User: A methionine sits near the end of a helix in this target, with both its side chain and its backbone within a binder's reach. The protein is a sensor of an ECF-type sigma factor from Bacteroidota, and the binder is a nanobody.

Target: MKKIFLLFGFITFATLLTEAQVTGNERIGEKIRSLEIGYLTKQLQLTPQEAEKFWPVFNQYRKETRAIMLDEKLTDQLEIDQKLLDVRKKYKKNFTAILGADRAQEVYDSEDRFKALVRKEMNRRIKARQERKNN

Starting nanobody: EVQLLESGGGLVQPGGSLRLSCAASGRSLVKLDMAWFRQAPGKERELVSEITINGRTNYADSVKGRFTISRDNSKNTLYLQMNSLKPEDTAVYYCNALFWVSWNISQYWGQGTLVTVSS

Folding the sequences together gives this model.
């Protein structure tokens, strides 16, 4: 059951987040990075050979999306959406060469699902933080 | 660094309407995943509505059809239009923002604004 393995990974993530504030701290970023690496490795069923080729390309992809998000001159929603889509279209060719067409599309779907899981866990943590405060 | 300031809370009769505002500063809200949370007395803080950077919205079942989340990019402000208000909507409403770039997540909270729905 693929969903059970994902849930166990997020239980570990939840424990770490309970003990630390999510504030953009570099230590928190490293923990989230480790969780996403594990999540994508499992979701994409990366072999060791594929992973060796995949991760440098994925890191380049993230560098480009990061540059778009950090460009303070970009404030138009449609322009930002188009630029992010253009980056995904560009890197889909590279992922296809490494993983084949089906798993290349799964890269972006898995990325989106991971972000949703993190948001859900952060919302759940808000409840846990309030319970601790009340105690 | 992002700062969030809520306004628009108050006392309203059942069936009434209010519009909450959350003025953001420090970063354009088009790059933020934003949300409204609420906490009723004696209850846990819960998600009311969210809007992602790409404009996708989500609503708690209890408010769906009555509340509308929106944003005005020119004013860098998030809104919650609350219609058909019920006594169970009484809570402190909090603005929440996430700035997620690569693996870094920064979370920001406003101080909250009180909404009281009472006869």
């Amino acid at each position: 059951m693929k969903k059970i393995f994902l849930l166990f990974g997020f239980i570990t993530f939840a424990t770490l987040l309970t003990e630390a504030q999510v504030t953009g701290n570099e230590r928190i970023g490293e923990k989230i990075r480790s969780l996403e690496i594990g999540y994508l490795t499992k979701q994409l069923q990366l072999t060791p050979q594929e992973a060796e080729k995949f991760w440098p390309v994925f890191n380049q992809y993230r560098k480009e999306t990061r540059a778009i998000m950090l460009d303070e001159k970009l404030t138009d929603q449609l322009e930002i959406d188009q630029k992010l889509l253009d980056v995904r279209k560009k890197y889909k060719k590279n992922f296809t060469a490494i993983l084949g067409a089906d798993r290349a599309q799964e890269v972006y779907d898995s990325e989106d699902r991971f972000k949703a899981l993190v948001r859900k866990e952060m919302n759940r943590r808000i409840k846990a933080r309030q319970e601790r405060k009340n105690n | 660094e992002v700062q969030l300031l809520e306004s628009g809370g108050g006392l309203v009769q059942p069936g009434g309407s209010l519009r909450l505002s959350c003025a953001a500063s420090g970063r354009s809200l088009v790059k933020l995943d934003m949300a409204w949370f609420r906490q009723a007395p004696g209850k846990e803080r819960e998600l009311v509505s969210e809007i992602t950077i790409n404009g996708r919205t989500n609503y708690a079942d209890s408010v769906k059809g009555r509340f509308t989340i929106s944003r005005d990019n020119s004013k860098n402000t998030l809104y919650l239009q609350m219609n058909s208000l019920k006594p169970e909507d009484t809570a402190v409403y909090y603005c929440n923002a996430l700035f997620w770039v690569s693996w870094n997540i920064s979370q920001y909270w406003g101080q909250g604004t009180l909404v009281t729905v009472s006869s």

How do they meet?

Model: Every structure and change in binding here is predicted, not measured. Numbering runs sequentially along each chain, without an antibody scheme.

That methionine is target Met69. The binder's Lys31, in CDR1, lies against it and hydrogen-bonds to the backbone of target Met69, Asp71 and Leu74. CDR3 spreads over the mostly helical site, while framework residues cover target Ile126. All mutations are in the binder, and each variant is built on and compared with the incumbent, the best design so far.

User: What do Phe99Leu, Val101Met and Asn104Phe do in CDR3?

Model: Predicted binding is much weaker. Phe99 and Val101 both rest on target Leu70, with Val101 also meeting Arg66 and Met69, while Asn104 only grazes the target. Reshaping this greasy patch may spoil the fit, but the variant has no reliable placement to inspect.

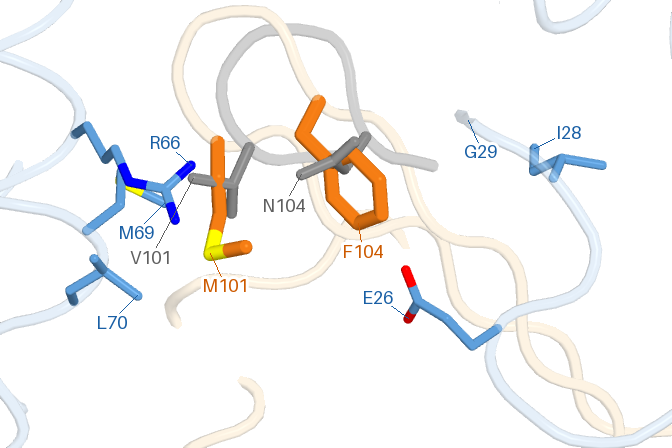
Asn104Phe and Val101Met near target Gly29, Arg66, Met69 and Leu70, with old side chains gray, new ones orange and target residues blue. In every panel, a dashed line is a polar contact in that particular model; the discussion ignores those that don't recur across predictions.

User: And Val30Tyr in CDR1 with Trp103Lys in CDR3?

Model: Again, predicted binding is far weaker, and the complex is uncertain. Val30 lies against target Gln77. Trp103 covers target Ile32, Arg33 and Glu36 and hydrogen-bonds to the glutamate. Lysine cannot supply that broad ring, though the bulky tyrosine could also be responsible.

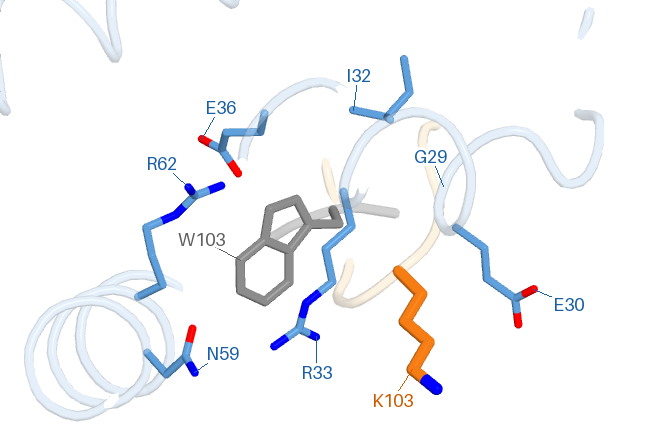
Trp103Lys beside target Ile32, Arg33 and Glu36.

User: How about Ser28Leu and Asp33Leu in CDR1, plus Thr52Val in CDR2?

Model: They weaken predicted binding. Leu28 settles against target Thr75, Leu33 skims target Arg119 as the aspartate does, and position 52 stays out of steady contact. Framework Phe37 loses target Ile126. Removing a negative charge near an arginine may also cost something, but no mutation is isolated.

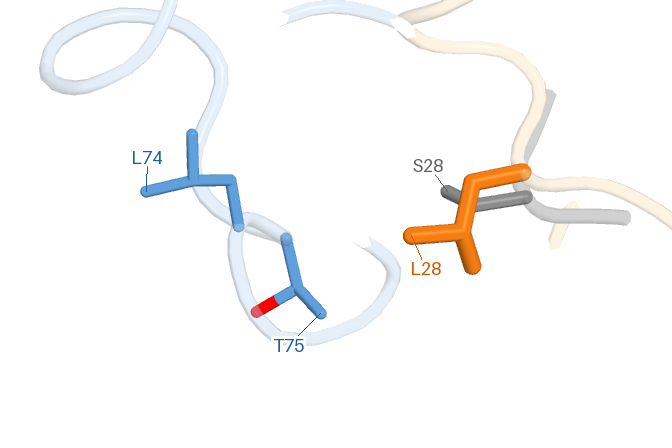
Ser28Leu next to target Leu74 and Thr75.

User: What about Lys31Ser, Thr52Ser and Ser102Lys, one in each CDR?

Model: Predicted binding becomes much weaker, with no dependable binding mode. Serine is probably too short to replace Lys31's bonds to the target backbone. Lys102 would also put positive charge near target Arg62 and Arg66, which Ser102 brushes. Thr52 has no steady contact to lose.

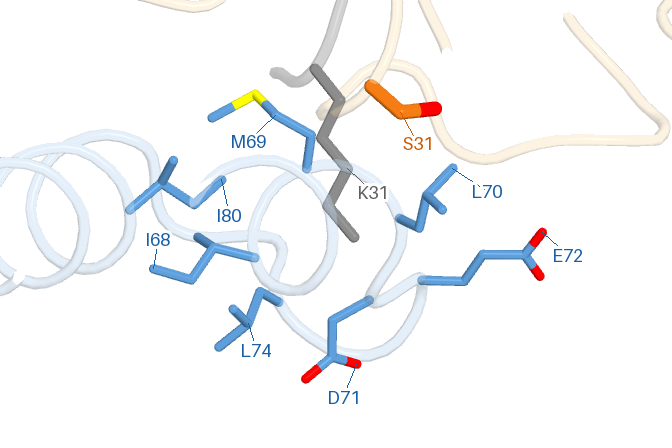
Lys31Ser by target Met69, Asp71, Leu74 and Ile80.

User: What comes of Ser28Thr with Ile105Val, in CDR3?

Model: Predicted binding is stronger, so this becomes the incumbent. Thr28 rests on target Thr75, which serine only grazes. Val105 keeps target Ile32 and trades Met122 for Ile28. Nearby, binder Ser102 gains a backbone hydrogen bond to target Arg62 and contact with Arg66. Trp103 reaches target Ile37 but loses Ile32 and its bond to Glu36. The smaller valine may let CDR3 reseat, though the credit belongs to the pair.

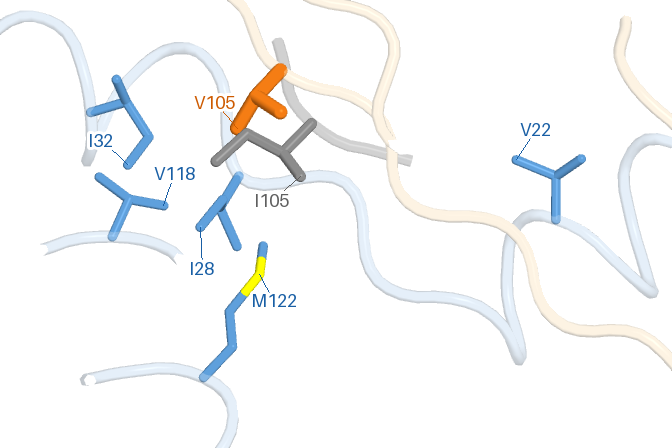
Ile105Val among target Ile28, Ile32 and Met122.

User: On that design, what about Leu98Val, Ser106Pro and Tyr108Lys in CDR3?

Model: The result is far weaker predicted binding. Leu98 spans target Arg119 and Met122, whereas the shorter valine reaches only Arg119. Positions 106 and 108 lose their faint contacts, and Ser102 lets go of target Arg62 and Arg66. Both lost packing and proline's backbone constraint could contribute.

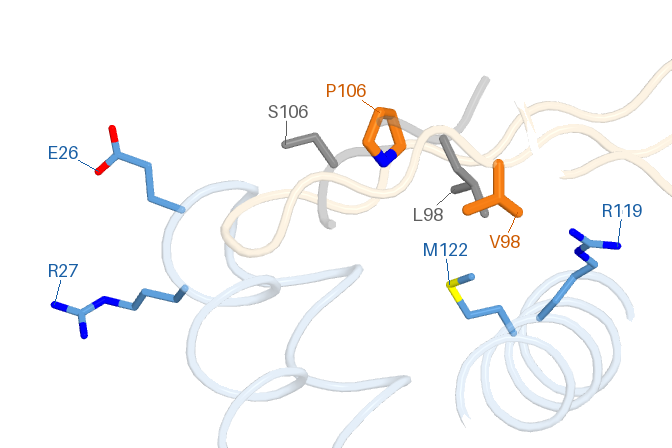
Leu98Val and Ser106Pro with target Glu26, Arg27, Arg119 and Met122.

User: And Val105Asn, Gln107Tyr and Tyr108Leu?

Model: Predicted binding is much weaker, and the nanobody finds no convincing position. Asparagine is a polar substitute for a valine lying against target Ile28 and Ile32. Gln107 packs against target Met122 and pairs backbones with Glu26, an arrangement tyrosine might disturb. Tyr108 has little contact.

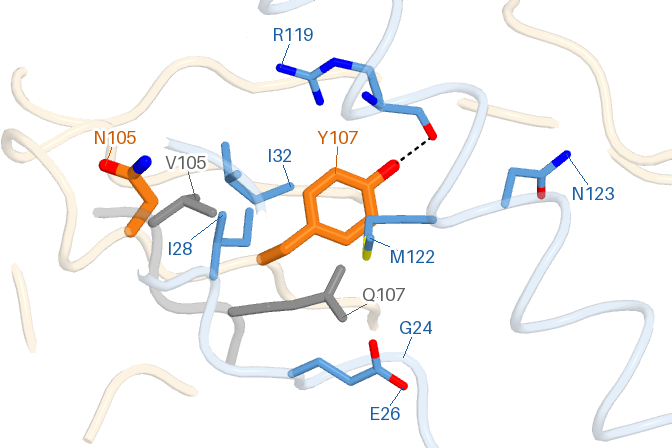
Gln107Tyr and Val105Asn near target Glu26, Ile28, Ile32 and Met122.

User: What happens with Asn104Asp and Ser106Thr?

Model: Predicted binding weakens. Position 104 still just skims target Gly29, and Thr106 loses serine's light touch on target Glu26 and Arg27. Trp103 regains its bond to target Glu36 but leaves Ile37, and Ser102 comes off target Arg66. These mixed shifts give no clear cause.

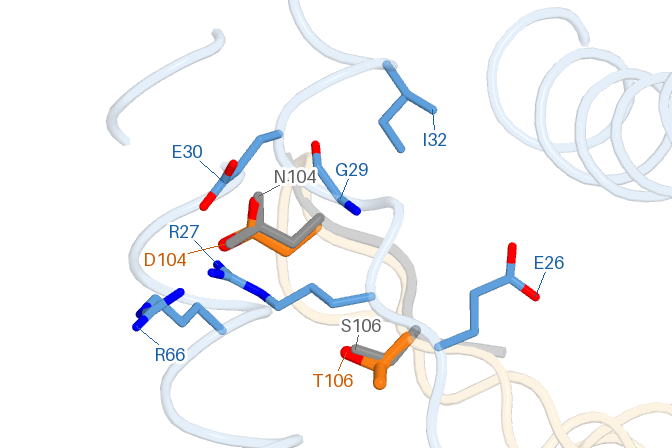
Asn104Asp and Ser106Thr around target Glu26, Arg27, Gly29 and Arg66.

User: Ser106Gln by itself?

Model: It gives weaker predicted binding. Glutamine makes no lasting contact, while Ser102 loses its bond to target Arg62 and Trp103 again exchanges target Ile37 for the Glu36 bond. The effect may be indirect, through the shape of CDR3.

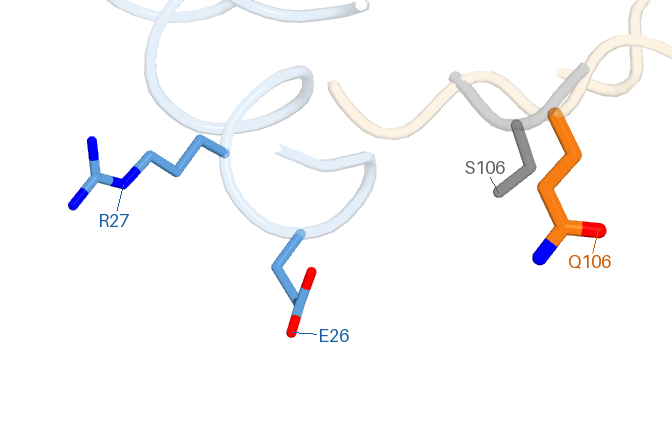
Ser106Gln near target Glu26 and Arg27.

User: And Leu98Asn alone?

Model: Predicted binding is weaker. Asparagine gives up leucine's packing on target Arg119 and only brushes Met122. Ser102 loses target Arg62 and Arg66, and a new salt bridge from binder Asp33 to target Lys115 does not compensate. This suggests position 98 needs a nonpolar surface against the methionine and the arginine's carbon chain.

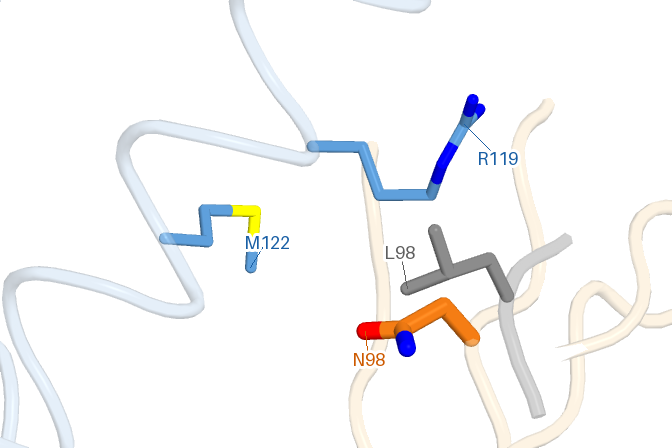
Leu98Asn facing target Arg119 and Met122.

User: What does Ile53Arg do in CDR2?

Model: It strengthens predicted binding and joins the incumbent. Isoleucine lies against target Met69. Arginine instead forms a salt bridge with target Asp81, while its backbone hydrogen-bonds to Gln77. A long, positive side chain seems to suit this acidic spot, and here the gain belongs to a single mutation.

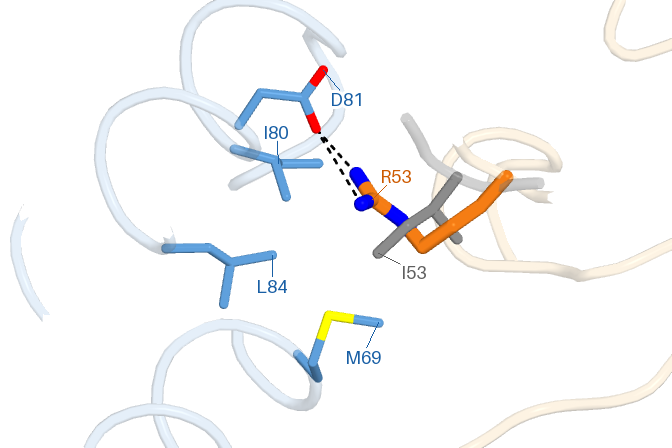
Ile53Arg with target Met69, Ile80, Asp81 and Leu84.

User: How do Arg27Val and Lys31Phe in CDR1 fare with Val105Leu?

Model: Predicted binding is far weaker, with no trustworthy structure. Binder Arg27 now hardly meets the target, but phenylalanine cannot donate Lys31's hydrogen bonds, making that a likely cause. Leucine might also disturb Val105, whose backbone pairs with target Ile28 and Gly29 in the incumbent.

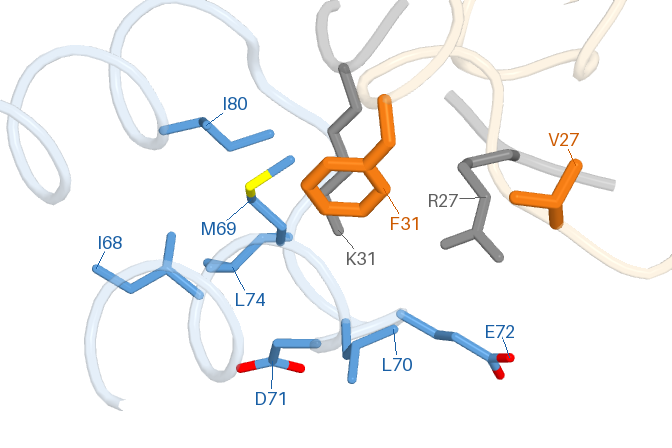
Lys31Phe and Arg27Val near target Met69, Asp71, Glu72 and Leu74.

User: What about Leu98Asp, Phe99Leu and Gln107Ala?

Model: Together they make predicted binding much weaker. The nanobody shifts, and Asp98 forms salt bridges with target Arg119 and Lys127 in place of leucine's packing. Leu99 loses target Met69 and Leu70, and Ala107 loses target Glu26 and Met122. The new charge pairs apparently cannot make up for all that is lost.

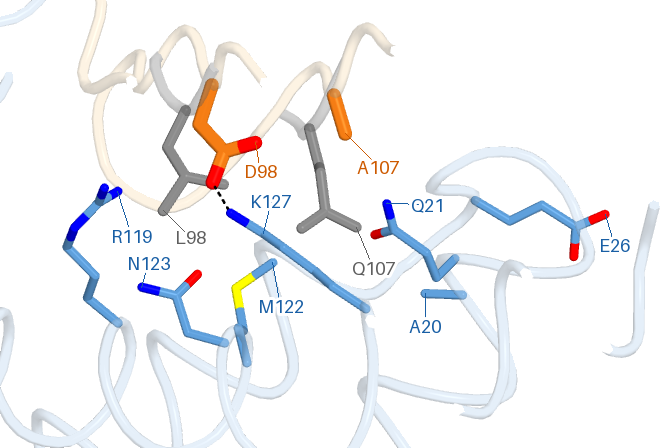
Gln107Ala and Leu98Asp with target Glu26, Arg119, Met122 and Lys127.

User: And Phe99Tyr, which adds just a hydroxyl?

Model: Weaker binding is predicted. Tyrosine hydrogen-bonds to the backbone of target Met69 but loses phenylalanine's packing on Met69 and Leu70. Ser102's bond to target Arg62 also goes. Satisfying the hydroxyl may pull the ring off its hydrophobic seat.

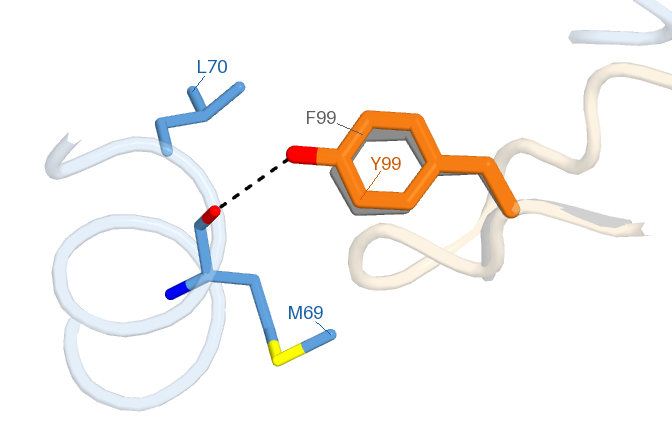
Phe99Tyr against target Met69 and Leu70.

User: What about Lys31Tyr with Leu98His?

Model: Predicted binding is much weaker, and the docking is unresolved. Tyrosine lacks the charged amine that gathers backbone oxygens around target Met69, and histidine is more polar than the leucine covering target Met122. Either mutation could account for it.

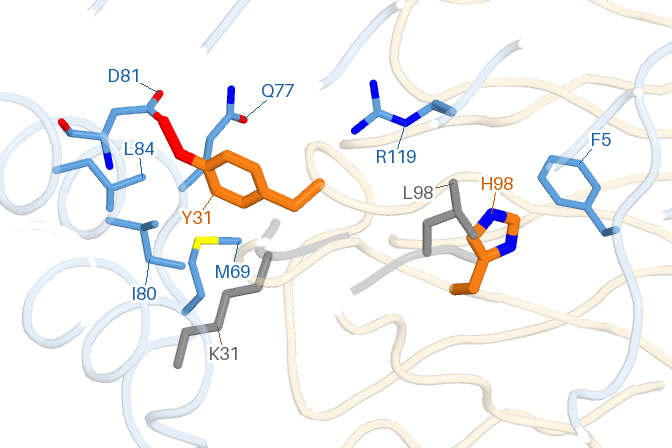
Lys31Tyr and Leu98His with target Met69, Gln77, Ile80 and Arg119.

User: How do Thr52Pro, Ser102Gly and Ser106Arg turn out?

Model: Predicted binding is stronger, and all three enter the incumbent. Pro52 sits against target Arg119, which threonine only grazes. Gly102 gives up contact with target Arg66 but keeps the bond to Arg62, which needs no side chain. Arg106 has no steady partner, and binder Arg53 and Arg71 lose their bonds to target Gln77. Proline's packing or glycine's flexibility may help, but their effects are not separated.

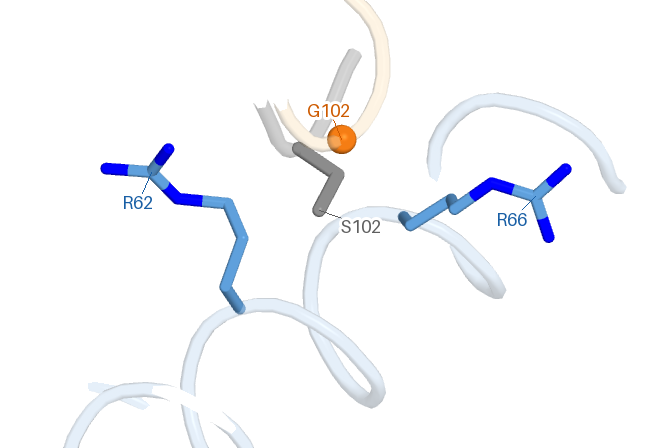
Ser102Gly beside target Arg62 and Arg66.

User: What follows from Val105Arg with Arg106Gly?

Model: Much weaker predicted binding. Arg105 keeps target Ile32 and adds Met122, yet binder Asn104 comes off target Gly29. Position 106 has no steady contact either way. A charge among nonpolar residues may be costly, or glycine may loosen the loop.

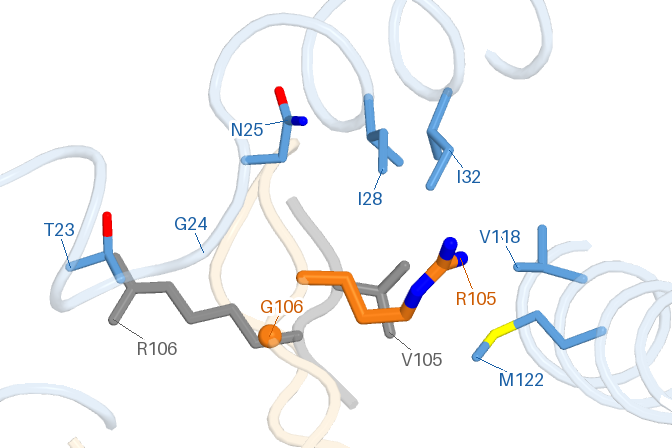
Val105Arg and Arg106Gly near target Asn25, Ile28, Ile32 and Met122.

User: And Arg106Asn?

Model: Predicted binding is essentially unchanged, so the incumbent keeps Arg106. Neither residue holds on to the target, which suggests the arginine's charge is dispensable.

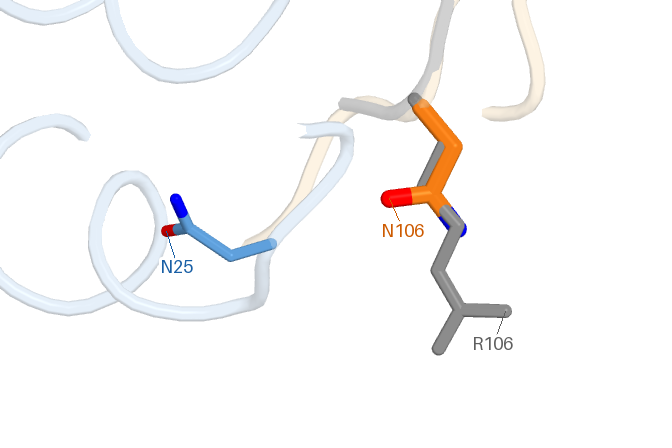
Arg106Asn near target Asn25.

User: Which design is best overall?

Model: The one carrying Ser28Thr, Thr52Pro, Ile53Arg, Ser102Gly, Ile105Val and Ser106Arg. Its interface is modelled with confidence, and its predicted binding is far stronger than the starting nanobody's.

Final sequence: EVQLLESGGGLVQPGGSLRLSCAASGRTLVKLDMAWFRQAPGKERELVSEIPRNGRTNYADSVKGRFTISRDNSKNTLYLQMNSLKPEDTAVYYCNALFWVGWNVRQYWGQGTLVTVSS

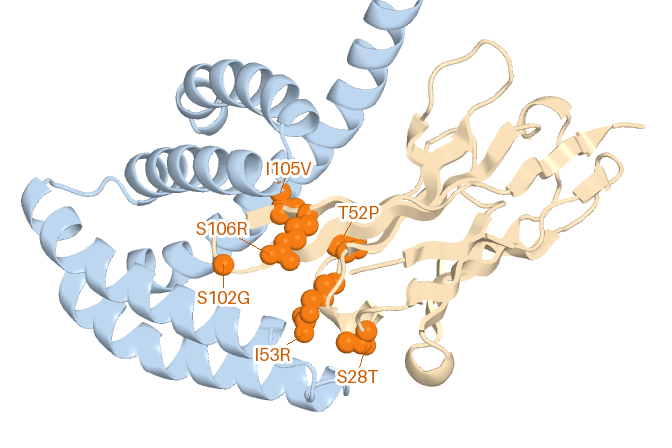
The final complex, with the target pale blue, the binder pale orange and side chains that differ from the start as orange spheres.

User: What does this target want from a binder?

Model: The predictions favor a hydrophobic CDR3 with well-placed charges around it. Single mutations give the clearest evidence: leucine at binder position 98 against target Arg119 and Met122, phenylalanine at 99 on target Met69 and Leu70, and arginine at 53 for target Asp81.

Combined mutations suggest, less firmly, keeping Lys31 for the target backbone near Met69, Val101 on target Leu70, and Trp103 across target Arg33, Glu36, Ile37, Phe58 and Arg62. They also favor a compact nonpolar residue at 105 for target Ile32 and a small one at 102 near target Arg62.

In the final model, binder Asp33 and Glu50 pair with target Arg119 while Pro52 lies against it. Binder Trp100 covers target Lys115 and Val118, and framework Phe37, Arg45 and Trp109 cover target Ile126.

The predictions argue against replacing Lys31, putting polar groups at 98, 99 or 105, and trading hydrophobic packing at those positions for an extra hydrogen bond or salt bridge.